Side chain choices in a minibinder against PTS cellobiose transporter subunit IIB

A phenylalanine on one of the target's helices is the landmark of this site, and side chains from helices 1 and 3 of the starting binder gather around its ring. The target is subunit IIB of the PTS cellobiose transporter from Bacillota, and the binder is a 91-residue minibinder. All structures and binding effects here are predicted by computer, not measured at the bench.

Target sequence: MKKAVIICVGAMSSSVMAKKTTDYFKNKGEEIQVDASSVGEGKKQIEKDEYDVYLLSPQAKMNYDSLNTMAKKSNKEIVNIPFDAYVPIPTGVEKLAKLIENNI

Starting binder: GPEEEEAANKEALAMLREMFKEFIRAAKQKLAEDDSLSPEERAIHREAVRRLEEGLKEFDESEAPMAERIEAALRTVSEIFDDFYAKMAAQ

Co-folded model of the target and the binder:
């Protein structure tokens, strides 16, 4: 099981996108779980290197430099999510899923 | 099908509305609490708030079909954020 996490400032949008993307992978027969976390939780998860991919929601983009500096200690980079991949319609979910696949 | 598409569109509208609100709240909190912001950085935040509040009002008042409202909101939010981050990076 591979794991990705969406780090966001808002709980609703990240939870919706994480659920829809996890369901997308399940329907494709891929074993990839996508979780949602706050910036504070995300910092701890990065420090412990608990995930295979760390994604940052577009509204949290100003946290990129600090989070990416932390991720580099575990030889990882934060993946920025573009706005068109952060909408819970089929095309947005597909774009987010491809972004995760390309970085896992 | 058409029923799944309608449900997805309704969820997208709700989430986009929350994205406007979350950014407005975050920018207002930053303006109120961060004494280290320069006058230029404060002006950039205030402009972003103004544009986001205008965009949210237009979003709430729109009588366009859901797909068109989603497209318009995506464009508006994306343009405001891109401009905000570009201006902040130039500081």
């Amino acid at each position: 099981m591979k794991k990705a996490v969406i780090i966001c400032v808002g709980a609703m949008s990240s939870s919706v996108m994480a659920k829809k993307t996890t369901d997308y992978f399940k329907n494709k027969g891929e074993e990839i779980q996508v979780d949602a976390s706050s910036v504070g939780e995300g910092k701890k998860q990065i420090e412990k290197d608990e995930y295979d991919v760390y994604l940052l929601s577009p509204q949290a983009k100003m946290n990129y430099d600090s989070l990416n500096t932390m991720a580099k200690k575990s030889n990882k980079e934060i993946v920025n999510i573009p706005f068109d991949a952060y909408v819970p319609i089929p095309t947005g979910v597909e774009k987010l899923a491809k972004l995760i696949e390309n970085n896992i | 099908g058409p029923e799944e598409e309608e449900a997805a569109n309704k969820e997208a509208l709700a989430m986009l509305r929350e994205m406007f609100k979350e950014f407005i709240r975050a920018a207002k909190q930053k303006l109120a609490e961060d004494d280290s912001l320069s006058p230029e950085e404060r002006a950039i935040h205030r402009e972003a708030v103004r544009r986001l509040e205008e965009g949210l009002k237009e979003f709430d008042e729109s009588e366009a079909p859901m797909a068109e409202r989603i497209e318009a909101a995506l464009r508006t939010v994306s343009e405001i954020f891109d401009d905000f981050y570009a201006k902040m990076a130039a500081q």

That phenylalanine is target F83, met by binder M19, V77 and F81. Binder F23 and F81 lie against Q59 in a target loop, while binder A12, M15 and L74 cover the loop carrying target V87 and P88. Binder E11 forms a salt bridge with target K20. Each round changes the binder and compares it with the parent, meaning the best design so far.

Round 1 tries E22M in helix 1, and predicted affinity stays about level. The glutamate only grazes target G10, S13 and Q59, whereas methionine rests against target V9 and Q59, and binder L16 picks up target V87. The added contacts bring no clear benefit, so the starting design remains the parent.

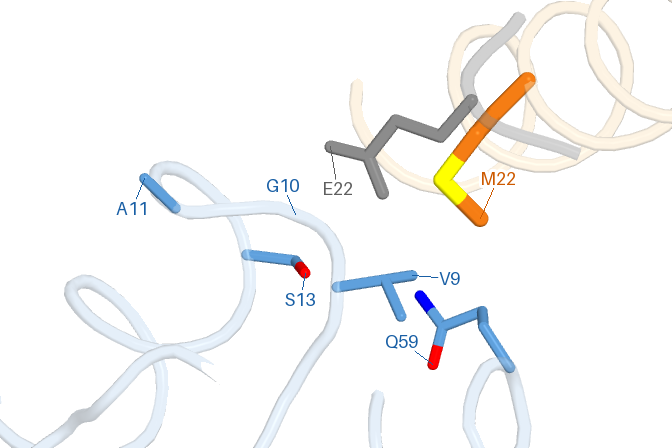
E22M near target V9, G10, S13 and Q59, with the old side chain gray, the new one orange and target residues blue. The close-ups each come from a single predicted structure, whose polar contacts are dashed; the text counts only contacts that most of the models share.

Round 2 makes E22R at the same position and is predicted to bind worse. The complex cannot be modelled with confidence, leaving no new contacts to interpret. Since neutral methionine is tolerated, the trouble may be arginine's bulk or positive charge more than the loss of the acid.

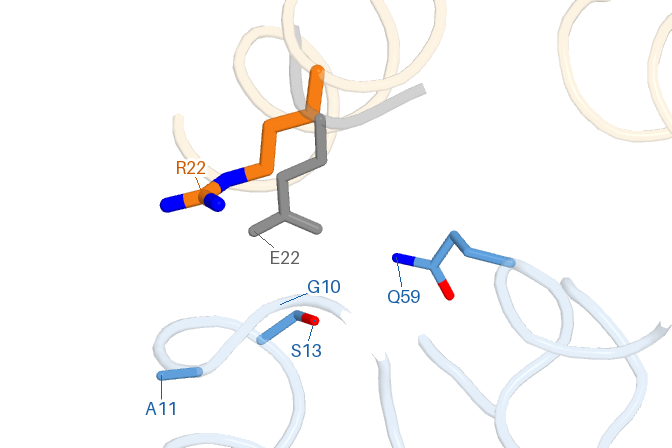
E22R beside target G10, A11, S13 and Q59.

In round 3, K10A in helix 1 leaves predicted binding essentially unchanged. Neither lysine nor alanine keeps up a contact with the target, as expected of a position outside the interface. The substitution is not kept.

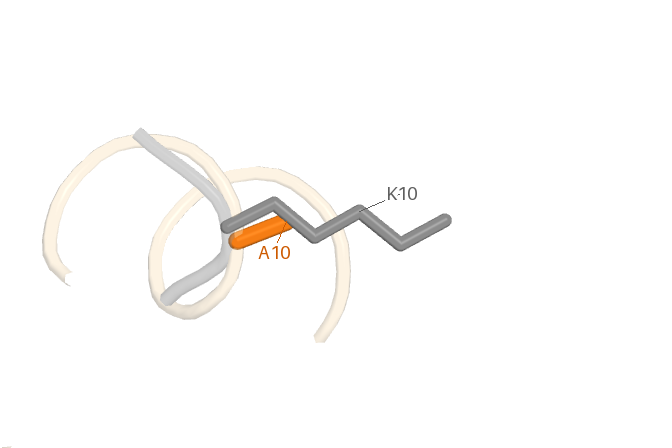
K10A, with no target residue near enough to be drawn.

Round 4 tests A14K, also in helix 1, and is predicted to bind about as well as the parent. Both side chains merely brush target M12, and binder E11 loses its contact with target V16. Lysine's extra reach apparently finds no useful partner, and alanine stays.

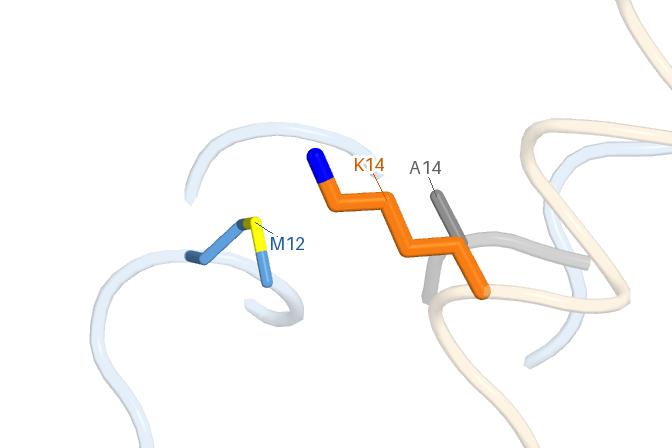
A14K next to target M12.

Round 5 brings F81M to helix 3, and predicted affinity rises sharply. The phenylalanine lies against target Q59 and F83. Methionine keeps only F83, while binder M19 gains contact with target Q59. A slimmer, flexible chain may fit beside the target's ring more easily than a rigid aromatic does, leaving room for its neighbors to settle. F81M is carried forward.

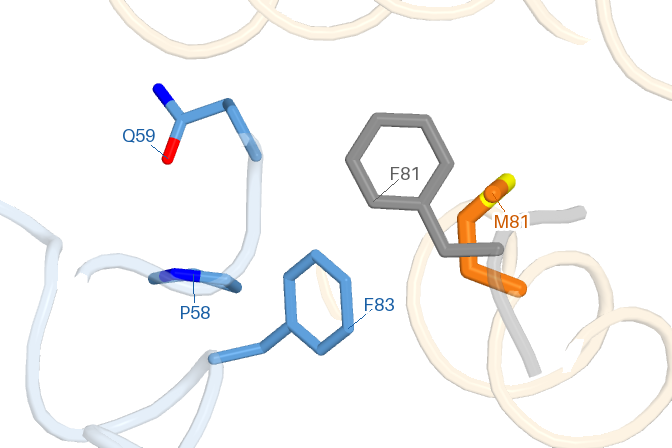
F81M with target P58, Q59 and F83.

Round 6 adds A26Q in helix 1, which is predicted to boost binding greatly. Alanine has no lasting contact with the target, but glutamine reaches far enough to hydrogen bond to the backbone of target Q59 and lie against target M62. This pairing of a polar tip with a packed stem seems to outweigh the loss of a hydrogen bond from binder Y85 to the backbone of target P58. The parent now carries A26Q and F81M.

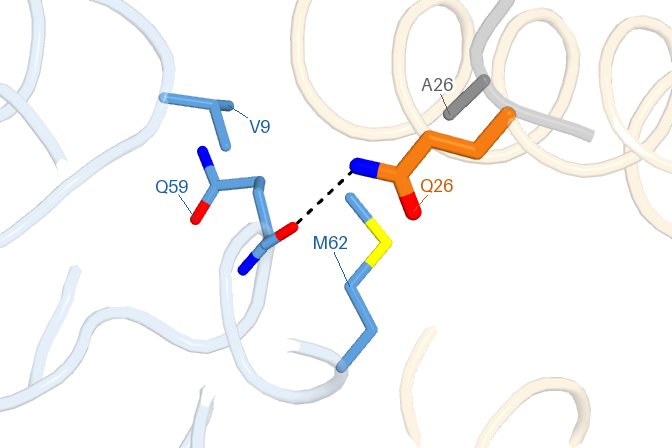
A26Q with target V9, Q59 and M62.

With Q26K in round 7, the design is expected to be a much weaker binder. Lysine still hydrogen bonds to the backbone of target Q59 but gives up target M62. Binder L16, E22 and F23 also lose target V87, V9 and P58, respectively, although binder Y85 regains its bond to the P58 backbone and meets target M62. A backbone hydrogen bond alone seems insufficient, and glutamine's shape or neutrality probably matters too.

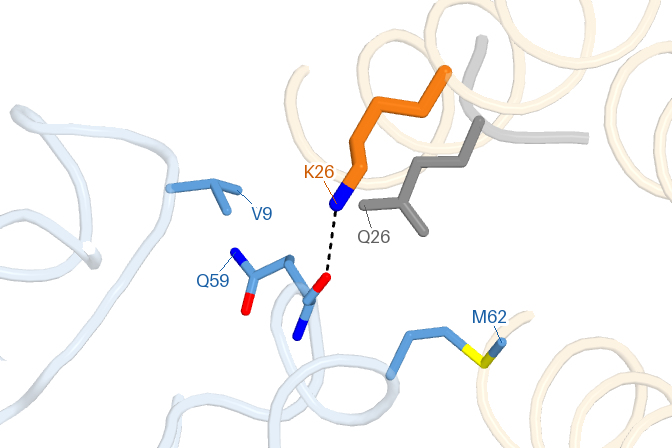
Q26K alongside target V9, Q59 and M62.

Round 8 tries L16F in helix 1, and predicted affinity falls steeply. In the parent, leucine sits against target V87, while the variant yields no reliable model of the complex. The ring may be too large for the space beside this loop, though there are no contacts to confirm it. Leucine stays.

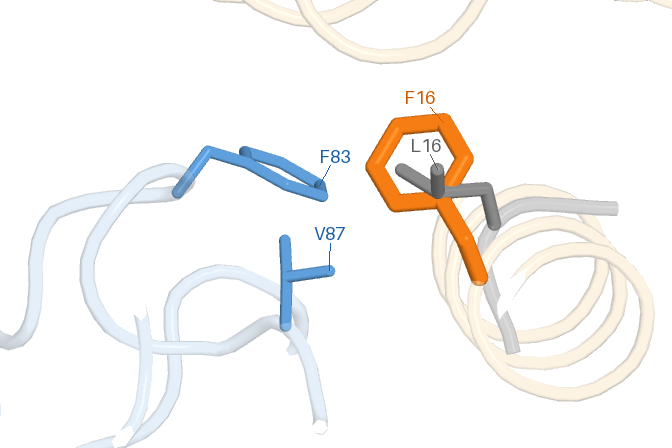
L16F near target F83 and V87.

M15V, in round 9, makes little difference to predicted binding. This helix 1 methionine spans target S13, V16, M17 and P88. Valine keeps S13 and P88 and trades the others for target M12, which binder E18 now touches as well. The patch appears to accept a smaller hydrophobic residue, but the parent keeps methionine.

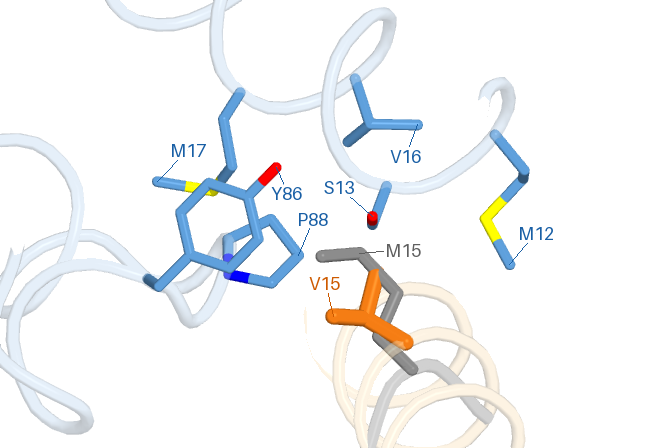
M15V among target M12, S13, V16, M17 and P88.

Round 10 puts F23W in helix 1 and is predicted to bind far more weakly. Tryptophan meets the same target residues as phenylalanine, namely P58, Q59 and F83. Elsewhere, binder M19 gains target Y86 and binder S78 loses target F83. These small shifts do not explain so large a drop, although the bigger ring could be crowding the interface. The substitution is dropped.

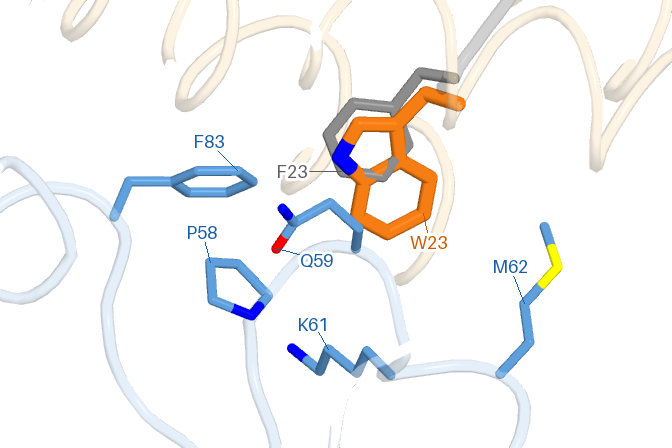
F23W with target P58, Q59, K61, M62 and F83.

In round 11, V77R in helix 3 is predicted to diminish binding severely. Valine offers a compact nonpolar surface to target F83, and with arginine the binder cannot be placed reliably. The likely cost is forcing a long, charged side chain into a hydrophobic cluster, so the parent is unchanged.

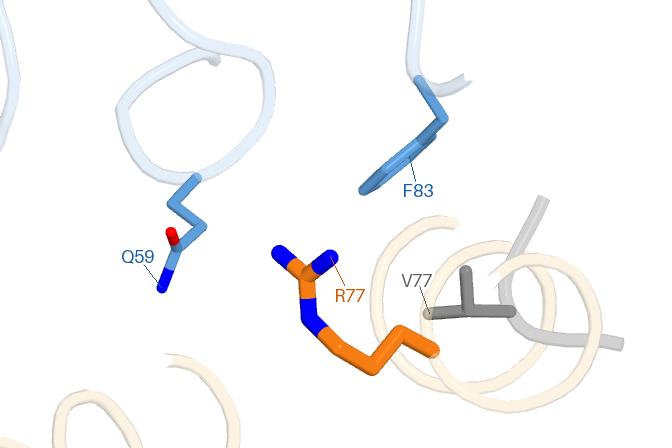
V77R beside target Q59 and F83.

Round 12 combines M15Y and Q26R in helix 1, and the pair is predicted to bind far worse. In the parent, binder M15 covers target S13, V16, M17 and P88, and binder Q26 engages target Q59 and M62. The variant gives no trustworthy structure for comparison. The lysine result makes arginine a reasonable suspect, but neither substitution is tested alone, so neither can take the blame. Both are discarded.

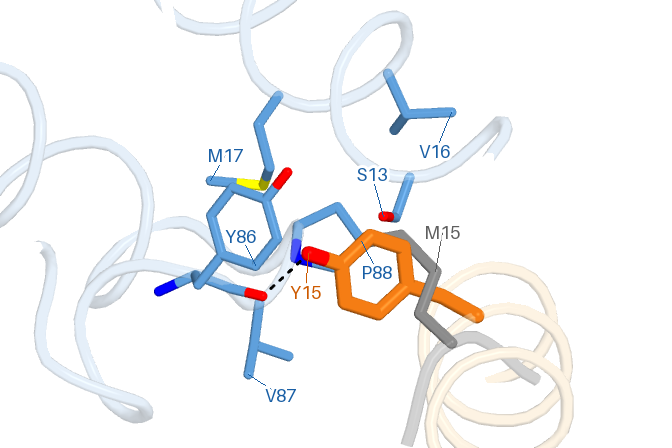
M15Y among target S13, V16, M17, Y86 and P88.

Round 13 tests M19I in helix 1, and predicted affinity falls a long way. Methionine presses against target Q59 and F83, whereas isoleucine only skims these and target Y86. Binder L74 also loses target D84. The two side chains are similarly hydrophobic, so shape is the probable cause: isoleucine branches near the backbone and lacks methionine's reach. M19 is retained.

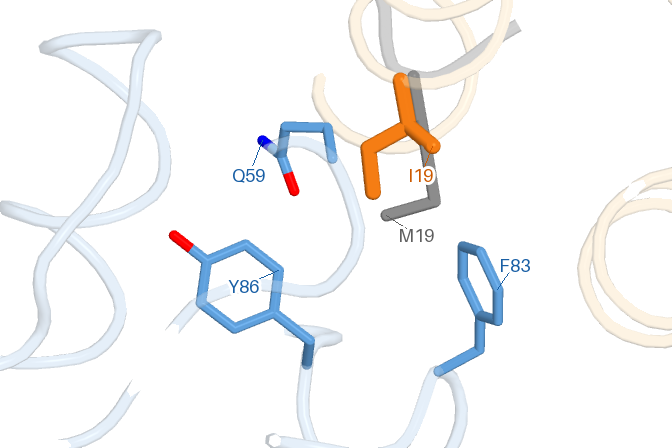
M19I with target Q59, F83 and Y86.

L16R, in round 14, is expected to give a weaker binder. Arginine exchanges leucine's contact with target V87 for a hydrogen bond to the backbone of target Y86. Binder I70 and L74 lose target I89 and V87, respectively, and binder M19 shifts from target Q59 to P58. The new bond apparently cannot repay the nonpolar contact lost along this loop. Together with L16F, this suggests a preference for a medium aliphatic residue, and leucine again stays.

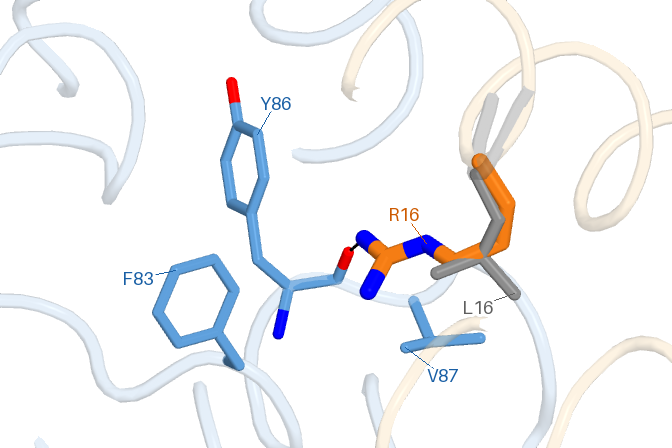
L16R near target F83, Y86 and V87.

Round 15 makes Q26V and is predicted to bind much more weakly. Valine holds no stable contact with the target, so both the hydrogen bond to the target Q59 backbone and the contact with target M62 disappear. Binder L16 also lets go of target V87, and binder E22 of target Q59. Like alanine, valine is short and has no polar tip, which plausibly explains why both trail the parent's glutamine.

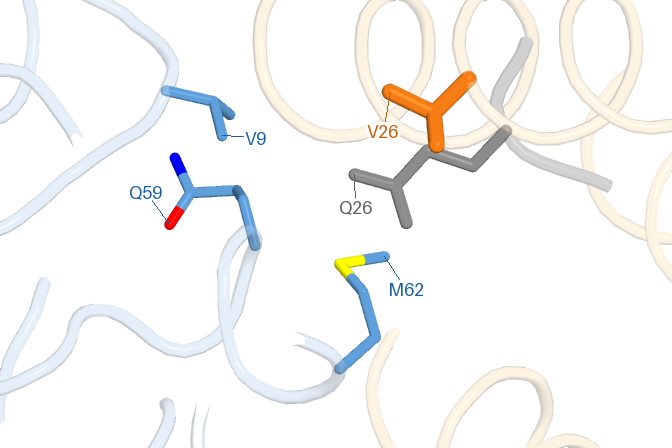
Q26V with target V9, Q59 and M62.

Round 16 pairs F23L in helix 1 with V77L in helix 3, and the design is predicted to bind more tightly. L23 keeps target Q59 and F83 but drops P58, while L77 touches target F83 as valine does. Binder M19 moves from target Q59 to Y86, binder Y85 gains a hydrogen bond to the backbone of target M62, and binder S78 loses target F83. Shrinking one side chain while enlarging the other may improve the fit around the ring, but their contributions cannot be separated. Both join the parent.

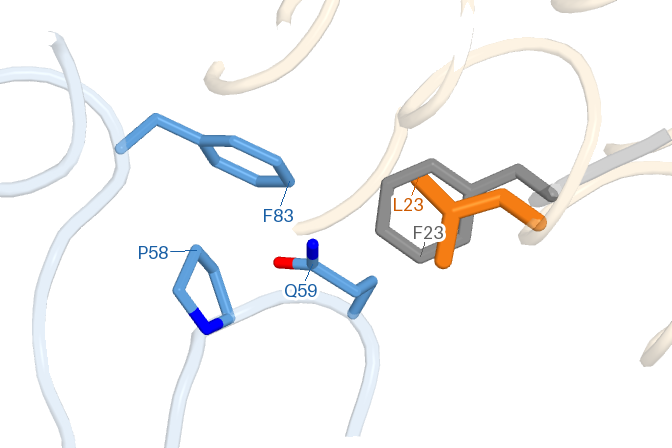
F23L beside target P58, Q59 and F83.

In round 17, L74T in helix 3 leaves predicted affinity about where it is. Leucine contacts target F83, D84 and V87, and threonine keeps F83 and D84. The V87 contact from this position seems dispensable, perhaps because binder L16 also covers that residue. The parent keeps leucine.

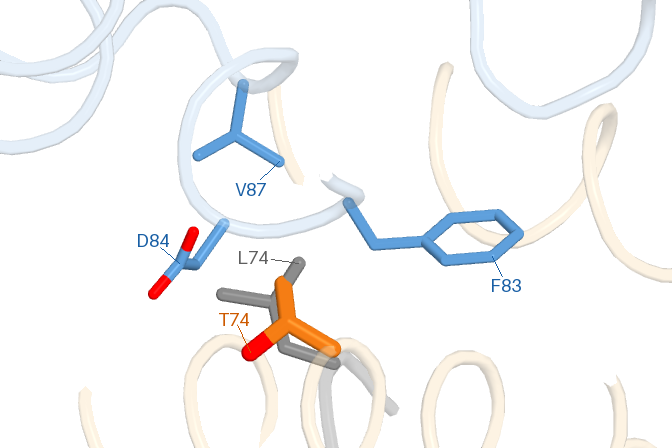
L74T with target F83, D84 and V87.

Round 18 tries L23S, which is predicted to diminish binding greatly. Serine hydrogen bonds to target Q59 in place of leucine's snug fit against target Q59 and F83. Binder M19 now touches target Q59 and bonds to it through its own backbone, and binder E18 meets target M12. However, binder Q26 loses its hold on target Q59 and M62, and binder L16 loses target V87. Nonpolar bulk at position 23 seems both to cover the target's ring and to keep Q26 in position, so leucine stays.

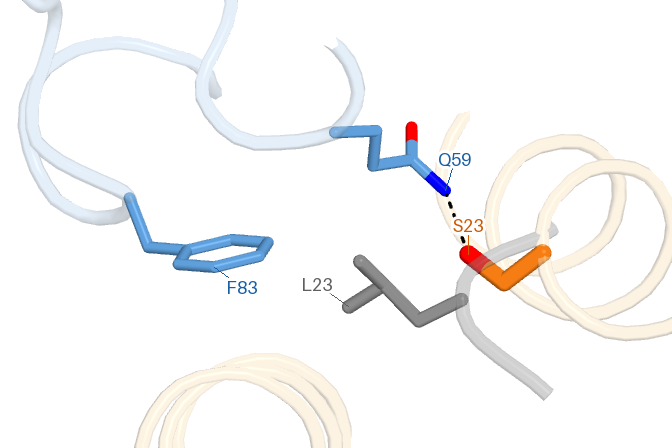
L23S next to target Q59 and F83.

The best design overall comes from round 16. It carries F23L, A26Q, V77L and F81M, its interface is modelled with confidence, and it is predicted to bind far better than the start.

Final binder: GPEEEEAANKEALAMLREMFKELIRQAKQKLAEDDSLSPEERAIHREAVRRLEEGLKEFDESEAPMAERIEAALRTLSEIMDDFYAKMAAQ

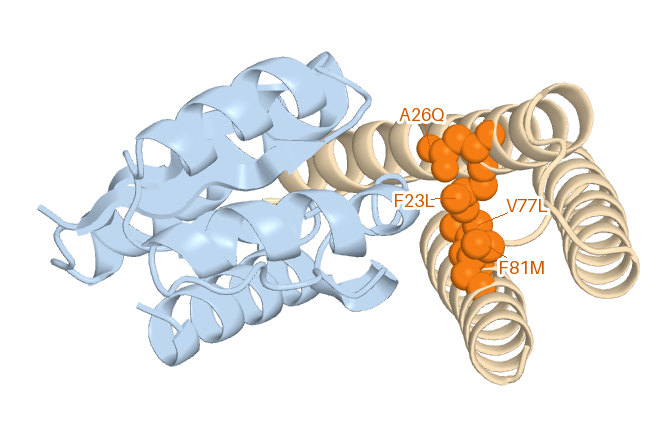
The final complex, with the target pale blue, the binder pale orange and the side chains that differ from the start as orange spheres.

For this target, the predictions favor a collar of aliphatic side chains around target F83: methionine at binder positions 19 and 81, and leucine at 23 and 77, the leucines being supported as a pair. They also favor glutamine at binder position 26, where it can hydrogen bond to the backbone of target Q59 while lying against target M62, and leucine at 16 against target V87. Binder positions 10, 14, 15, 22 and 74 each tolerate at least one alternative with little predicted change.

The predictions argue against larger aromatics at binder positions 16 and 23, phenylalanine at 81, isoleucine at 19, serine at 23 and short side chains at 26. They also disfavor the positively charged residues tried at 16, 22, 26 and 77. In these models, a new hydrogen bond is worth having when it comes with close nonpolar contact, and is a poor trade when it replaces that contact.